The target is the nucleoside-diphosphate-sugar epimerases-like protein from Bacillota.

Target sequence: MLLIIGITGHSGRYFLQELIKNKYEENIRCIVRETSDTSMLDSSGLKIEKVVGDIREKKFIDRCMKGVDIVVHIVNIRYTLQIIKTSH

Starting antibody Fv, with heavy (HC) and light (LC) chains each numbered sequentially: VH: DVHLQESGPGLVKPSQSLSLTCYVTGYSITSYGLWTWIRQFPGNKLEWMGYISYYGITRYNPSLKNRISITRDTSKNQFFLKLNSVTAEDTASYYCAATIYGPNIVMDYWGQGTTLTVSS VL: QIVLTQSPAIMSASPGEKVTLTCSASSTVSTFYLYWYQQKPGSSPKLWIYSTSKLASGVPARFSGSGSGTSYSLTISSLEAEDGASYFCHQHSSGSQTFGGGTKLEIK

Predicted structure:
Amino acid sequence: MLLIIGITGHSGRYFLQELIKNKYEENIRCIVRETSDTSMLDSSGLKIEKVVGDIREKKFIDRCMKGVDIVVHIVNIRYTLQIIKTSH
Amino acid sequence: DVHLQESGPGLVKPSQSLSLTCYVTGYSITSYGLWTWIRQFPGNKLEWMGYISYYGITRYNPSLKNRISITRDTSKNQFFLKLNSVTAEDTASYYCAATIYGPNIVMDYWGQGTTLTVSS
Amino acid sequence: QIVLTQSPAIMSASPGEKVTLTCSASSTVSTFYLYWYQQKPGSSPKLWIYSTSKLASGVPARFSGSGSGTSYSLTISSLEAEDGASYFCHQHSSGSQTFGGGTKLEIK
Repeated sequence: MLLIIGITGHSGRYFLQELIKNKYEENIRCIVRETSDTSMLDSSGLKIEKVVGDIREKKFIDRCMKGVDIVVHIVNIRYTLQIIKTSH
Repeated sequence: DVHLQESGPGLVKPSQSLSLTCYVTGYSITSYGLWTWIRQFPGNKLEWMGYISYYGITRYNPSLKNRISITRDTSKNQFFLKLNSVTAEDTASYYCAATIYGPNIVMDYWGQGTTLTVSS
Repeated sequence: QIVLTQSPAIMSASPGEKVTLTCSASSTVSTFYLYWYQQKPGSSPKLWIYSTSKLASGVPARFSGSGSGTSYSLTISSLEAEDGASYFCHQHSSGSQTFGGGTKLEIK
């Protein structure tokens, strides 16, 4: 499963467009804010699970990490998108 | 406004394929939305069959994944269902539907449905 | 695949009564992906409530939705004759979508 942080931000929309263009097939968990516009995400056809919470809270992050193989943290798409593959 | 209409043969023999067309007017199938097939069995149980997204990504119900294909023709603003190797258990009313997502609203449009009977 | 259970299958109530319909999930469902549909005989289903608690366009204010985790409900604060229909819950959170078996609400 892919976990994405920051998908609804400006840089996140470009990453989402690339996932759509490449027809990404794996499950995706997206951390979003309750107030976020997720209409592009919801219409994507990707296997999306939206979750709301504070990434600074250990209990929340521990729940989000269940079943996760790869984490993408989107902070600034112009500099770096890093895909961290977890080995299991 | 957005309108969806199913069209298909009404009767199909066992082991053959069923093919349905959804005609869409008032909205482009390449705009934001999930373009969906749903069926309703005798006894009123609903089953999600799958969708094709605005960008052409498909997803299928795992129980159907080896028999189902959803495709589209964007020039005609139509999307299609093909279900292979049908049995009497595939007898149902078939709906095409669209889920359209806005920033703070979800809109939902269904065709009127078409009954398909699988019988020898 | 998440199983949604709606009980009872048939419920009767009189105009003016408060009615609560329930939907139980076999595992956790995100509140974003718990929808309710209304269907009258001879018609296709209509989206009634989306994201657990948000009313679809044109749905009267007497309807409300609530829940989280595995337990969800649709409430009608004061039943009207036009509310007689079948109500289905629906979920998207397991990578496949599923519908509950429905509750038929009959007006006495």

All structures and binding effects described here are computed predictions rather than measurements.

## Trial 1: HC P103I

The HC P103I variant is examined for binding, and the predicted result is a loss relative to the running best, here the starting design. HC P103, in CDR-H3, rests against target D37. The variant cannot be placed reliably on the target, so the contacts of isoleucine are unknown. Proline restricts the backbone and may help hold this loop in shape.

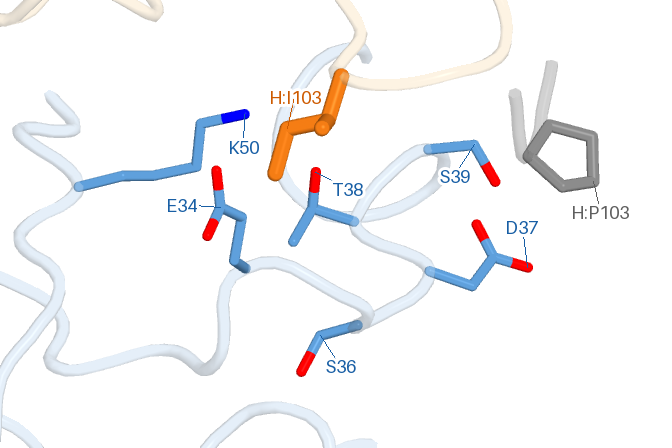
HC P103I is laid onto the earlier pose near target D37 and S39, with the old side chain gray, the new one orange and target residues blue. Only one of the repeated predictions is pictured each time, with dashes for its possible hydrogen bonds; the description keeps to bonds found in a majority of the models.

## Trial 2: HC G33P and HC G102T

HC G33P with HC G102T: a much worse binder, by prediction. HC G33 in CDR-H1 only grazes target S43, as HC G102 in CDR-H3 does target S39, and the variant has no dependable bound structure. Glycine allows tight approaches and backbone angles that proline and threonine may not tolerate, but either swap could be responsible.

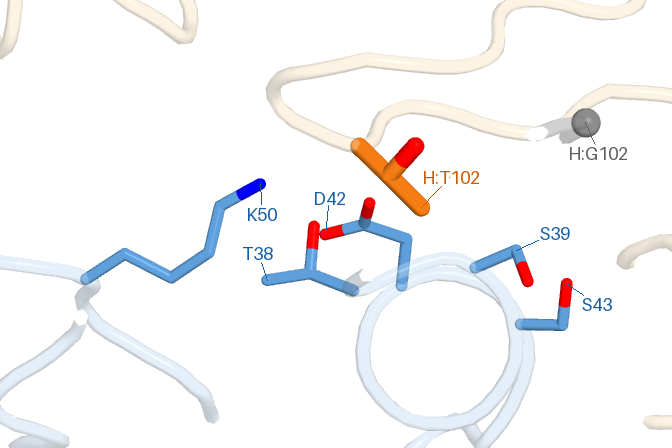
HC G102T is laid onto the earlier pose near target S39, D42 and S43.

## Trial 3: HC L34T

In comparison to the running best, the binder carrying HC L34T shows a predicted loss of affinity. The CDR-H1 leucine lies against target S43, in a helix. How the variant sits on the target is uncertain, though the shorter, more polar threonine plausibly fills this space less well.

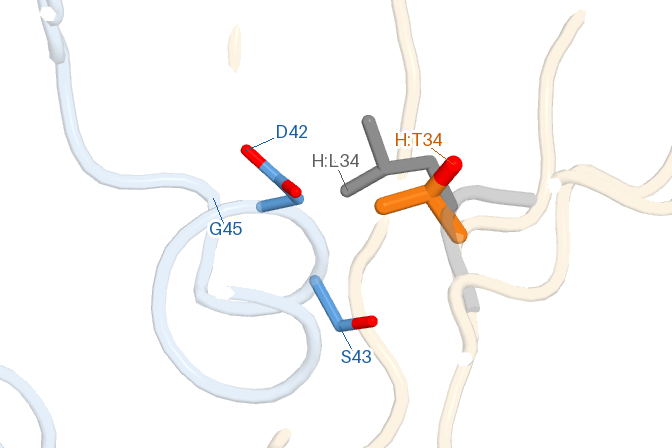
HC L34T is laid onto the earlier pose near target D42, S43 and G45.

## Trial 4: LC F32I

Should the binder carry LC F32I, its affinity is expected to rise. In CDR-L1, phenylalanine contacts K50 and V52 on a target strand. Isoleucine keeps only K50, while HC Y32 gains contact with target S39. A smaller nonpolar side chain may let the Fv settle better while still covering the hydrocarbon part of the lysine. The swap is carried forward.

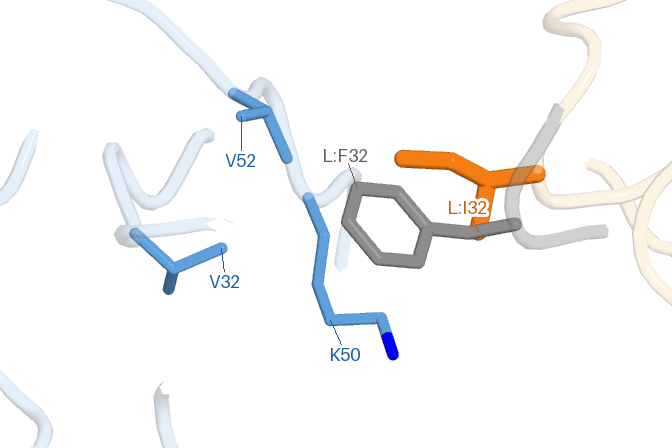
LC F32I is shown with target K50 and V52.

## Trial 5: HC Y32R and LC Y33K

With HC Y32R and LC Y33K tested together, the computed result is a large loss of binding relative to the running best. HC Y32 lies across target S39, M40 and S43. LC Y33 contacts target E49 and K50 and hydrogen-bonds to the K50 backbone. The variant yields no trustworthy pose. Flexible, positively charged side chains probably substitute poorly for these rings, although the effects of the two swaps cannot be separated.

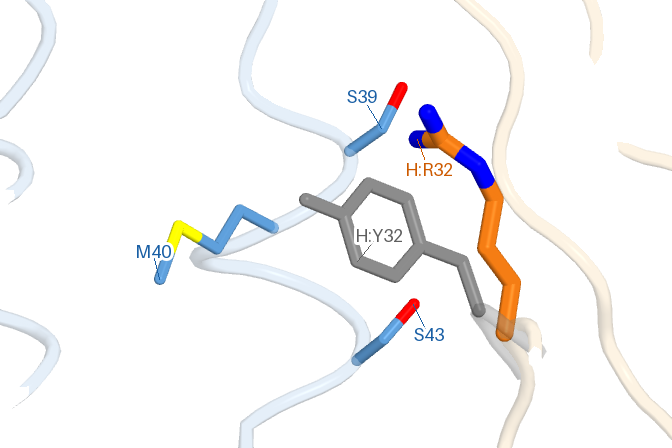
HC Y32R is laid onto the earlier pose beside target S39, M40 and S43.

## Trial 6: HC M107K and LC G95S

HC M107K with LC G95S: a better binder in the prediction. These positions, in CDR-H3 and CDR-L3 respectively, make no lasting contact with the target before or after, so contacts do not explain the gain. An indirect effect on loop shape is possible. Both swaps are carried forward, and neither can be credited alone.

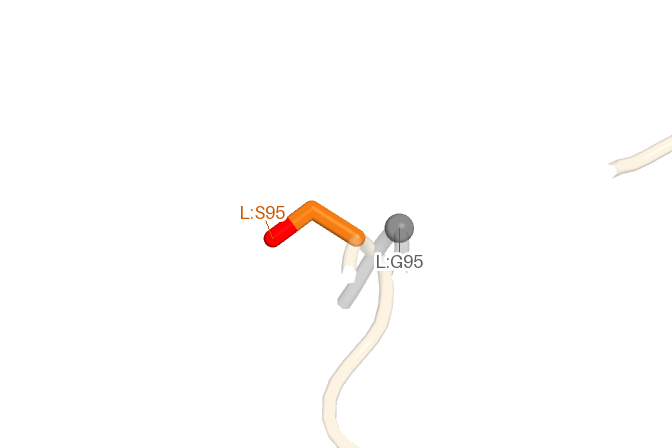
LC G95S is shown, with no target residue near enough to draw.

## Trial 7: HC Y54S

Against the running best, the binder carrying HC Y54S shows a large predicted gain in affinity. The CDR-H2 tyrosine presses against target S43, whereas serine only brushes it. Neighboring HC Y55 gives up target K21 and picks up M40 and S43, and HC Y32 gains a hydrogen bond to target R13. The bulky ring at HC 54 seems to have kept its neighbors from a better fit on the helix. The swap joins the running best.

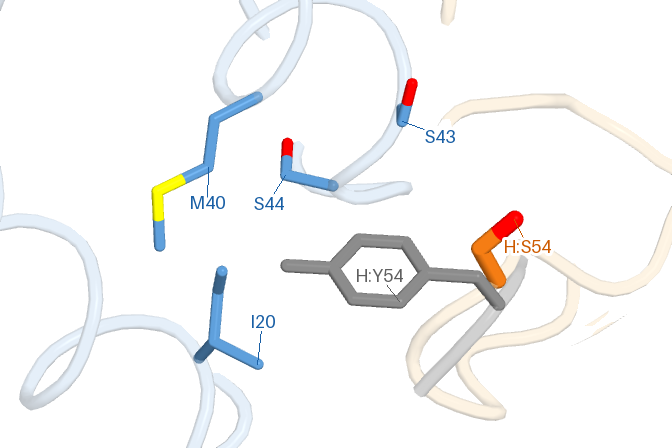
HC Y54S is shown with target I20, M40, S43 and S44.

## Trial 8: LC Y33H

If the binder carries LC Y33H, its modelled affinity falls. In the running best, LC Y33 hydrogen-bonds to the backbone of target I48 and K50 and lies against E49. Histidine retains the K50 bond and E49 contact but loses the I48 bond, perhaps because it is shorter.

New backbone hydrogen bonds, from HC Y51 to target G45 and LC S30 to target K50, do not compensate, nor does contact between LC I32 and target V52. The tyrosine stays.

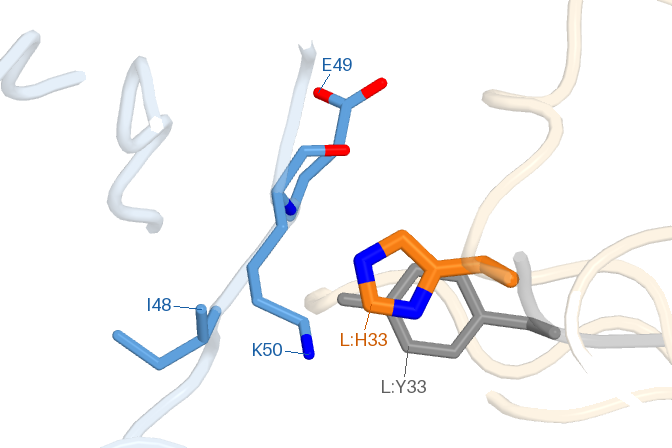
LC Y33H is shown with target I48, E49 and K50.

## Trial 9: HC G33L and LC I32V

Binding is assessed for HC G33L together with LC I32V, and the prediction is a large loss relative to the running best. The backbone of HC G33 now hydrogen-bonds to target S43, but leucine makes no stable target contact. At LC 32, valine meets target E34 instead of K50. HC Y32 also loses target R13 and S43, and HC Y55 loses M40. This suggests a shifted binder, possibly because leucine crowds the helix, though this trial alone cannot assign the cause.

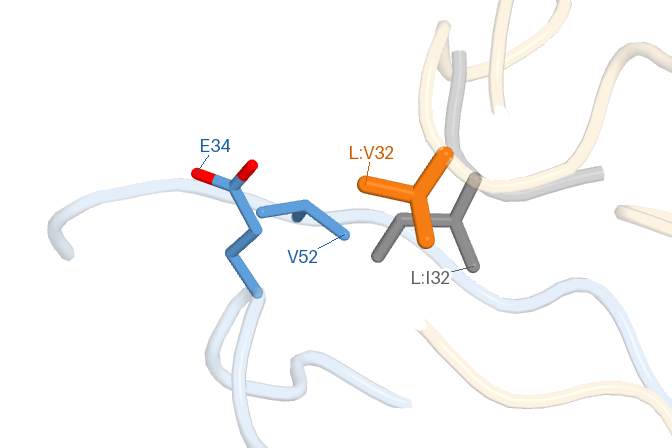
LC I32V is shown near target E34 and V52, with the old binder laid onto the new pose.

## Trial 10: LC Y33F

LC Y33F: a much worse binder, as modelled. Removing only the hydroxyl leaves a ring that skims target I48 and K50, without tyrosine's hydrogen bonds to their backbone. The backbone bond from HC Y101 to target S39 and the salt bridge between LC K54 and target E34 also disappear. The hydroxyl appears to anchor the light chain on the strand, helping to hold more distant contacts in place.

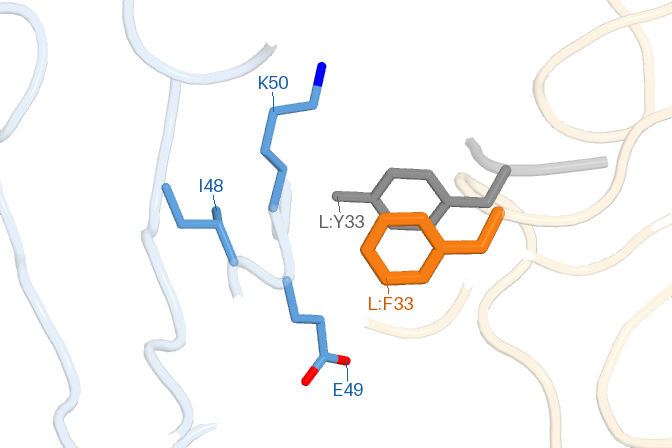
LC Y33F is shown with target I48, E49 and K50.

## Trial 11: HC Y55L and LC S94P

Compared with the running best, the binder carrying HC Y55L and LC S94P shows a steep drop in predicted affinity. HC Y55 spans target I20, M40, S43 and S44, while leucine reaches only I20 and S44. LC S94 hydrogen-bonds to the target I48 backbone, whereas proline, lacking a donor, just grazes L46 and I48.

Around target S43, HC S54 gains backbone hydrogen bonds and HC Y101 gains contact, but HC Y32 and HC G33 lose their hold. Either swap could account for the decline.

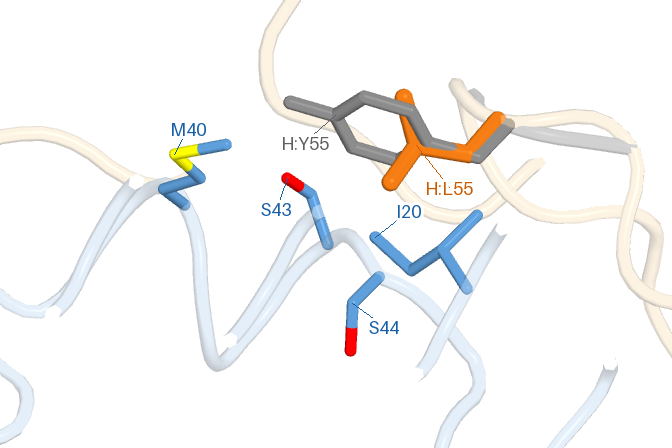
HC Y55L is shown with target I20, M40, S43 and S44.

## Trial 12: HC Y101W

Should the binder carry HC Y101W, its affinity is predicted to fall. Both tyrosine and tryptophan at this CDR-H3 position lie against target S39 and D42 and bond to S39 through their own backbone. The contacts leave the loss unexplained, and the larger ring adds no new partner.

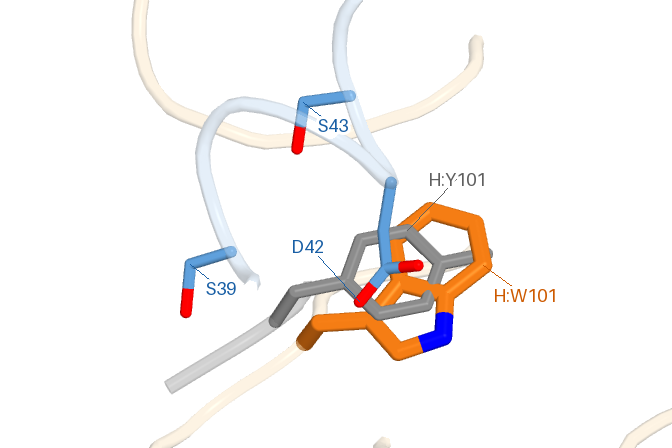
HC Y101W is shown with target S39, D42 and S43.

## Trial 13: LC Y33R

For the LC Y33R variant, the computed result is a large loss of binding relative to the running best. Arginine keeps the hydrogen bond to the target I48 backbone but loses the K50 bond and the E49 contact. Also gone are the links from HC Y32 to target R13, HC G33 to target S43 and LC K54 to target E34. Taken with the histidine and phenylalanine results, this suggests that the site needs both a rigid ring and a well-placed hydroxyl.

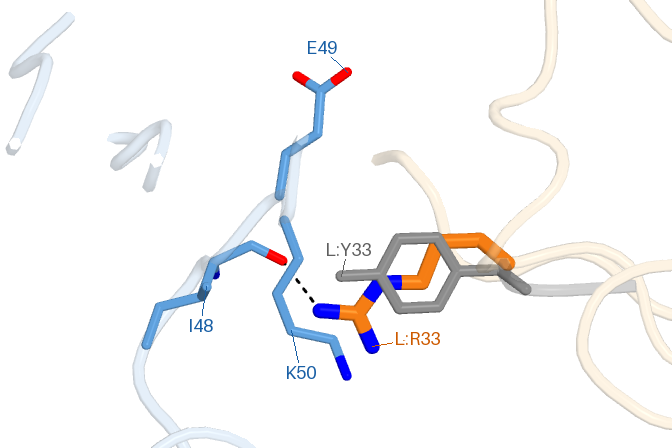
LC Y33R is shown with target I48, E49 and K50.

## Trial 14: LC I32V

LC I32V alone: essentially no predicted change in binding. Valine has less contact with target K50 than isoleucine does, while LC S94 gains contact with target I48. The position evidently tolerates the shorter side chain, which points to HC G33L as the likely cause of the loss in trial 9. The running best keeps isoleucine.

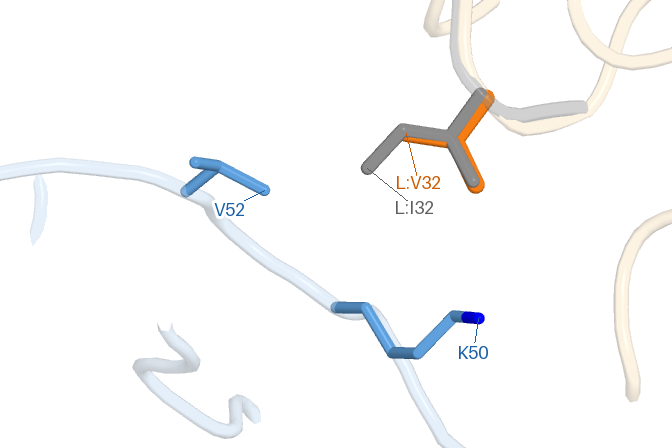
LC I32V is shown with target K50 and V52.

## Trial 15: HC Y32L

In comparison to the running best, the binder carrying HC Y32L shows about the same predicted affinity. Leucine preserves the contacts with target S39, M40 and S43. It cannot hydrogen-bond to R13, and HC Y101 loses its backbone bond to target S39. Nonpolar coverage of the helix therefore seems to matter more here than the hydroxyl does. The swap is not carried forward.

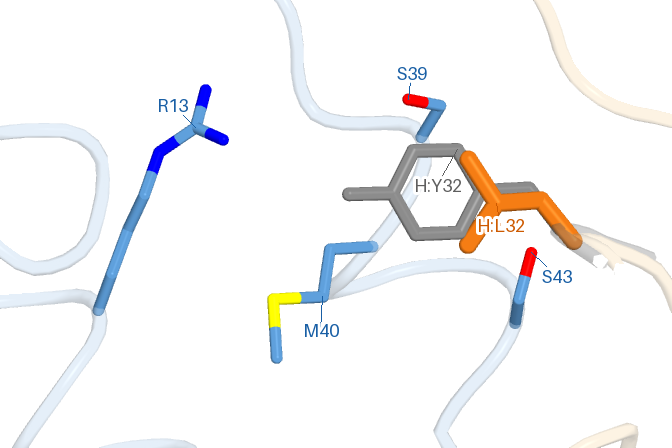
HC Y32L is shown with target R13, S39, M40 and S43.

## Trial 16: HC Y101E

With HC Y101E in the binder, affinity is expected to fall. Glutamate keeps the backbone bond to target S39 and forms a salt bridge with target K50. However, it loses tyrosine's close fit against S39 and puts a negative charge beside target D42, and HC Y32 loses its bond to target R13. Repulsion and lost ring contact may outweigh the salt bridge, so the tyrosine stays.

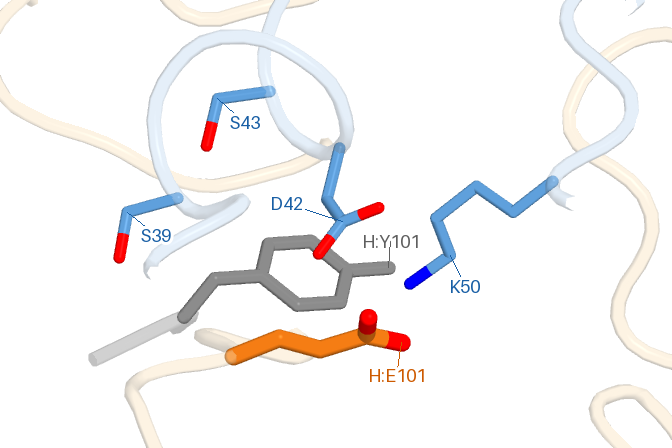
HC Y101E is shown with target S39, D42, S43 and K50.

## Final design

The overall best is the design from trial 7, carrying HC Y54S, HC M107K, LC F32I and LC G95S. It is predicted to bind far better than the start, with a confidently modelled interface.

Final sequence: VH: DVHLQESGPGLVKPSQSLSLTCYVTGYSITSYGLWTWIRQFPGNKLEWMGYISSYGITRYNPSLKNRISITRDTSKNQFFLKLNSVTAEDTASYYCAATIYGPNIVKDYWGQGTTLTVSS VL: QIVLTQSPAIMSASPGEKVTLTCSASSTVSTIYLYWYQQKPGSSPKLWIYSTSKLASGVPARFSGSGSGTSYSLTISSLEAEDGASYFCHQHSSSSQTFGGGTKLEIK

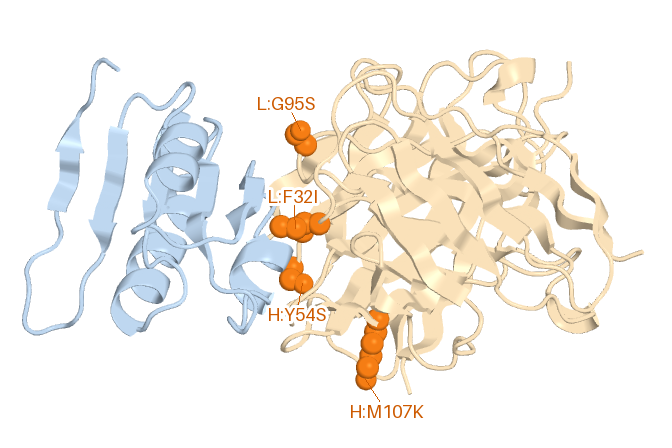
The final complex has the target in pale blue, the binder in pale orange and the side chains that differ from the start as orange spheres.

## What the target wants

The predictions favor a heavy chain fitted closely to the target helix from S39 to S44. They favor tyrosine or leucine at HC 32, glycine at HC 33, leucine at HC 34, a small serine at HC 54, tyrosine at HC 101 and proline at HC 103. HC Y55 covers this helix and target I20, though it is never swapped alone.

On the target strand from I48 to K50, the predictions favor tyrosine at LC 33, for its hydrogen bonds to the backbone, beside isoleucine or valine at LC 32. LC S94 also bonds to this strand. Salt bridges from HC R59 to target E25 and LC K54 to target E34 are present but untested.

The predictions argue against any of the tested replacements for LC Y33, aromatic bulk at HC 54 or LC 32, tryptophan or glutamate at HC 101, and probably a large side chain at HC 33.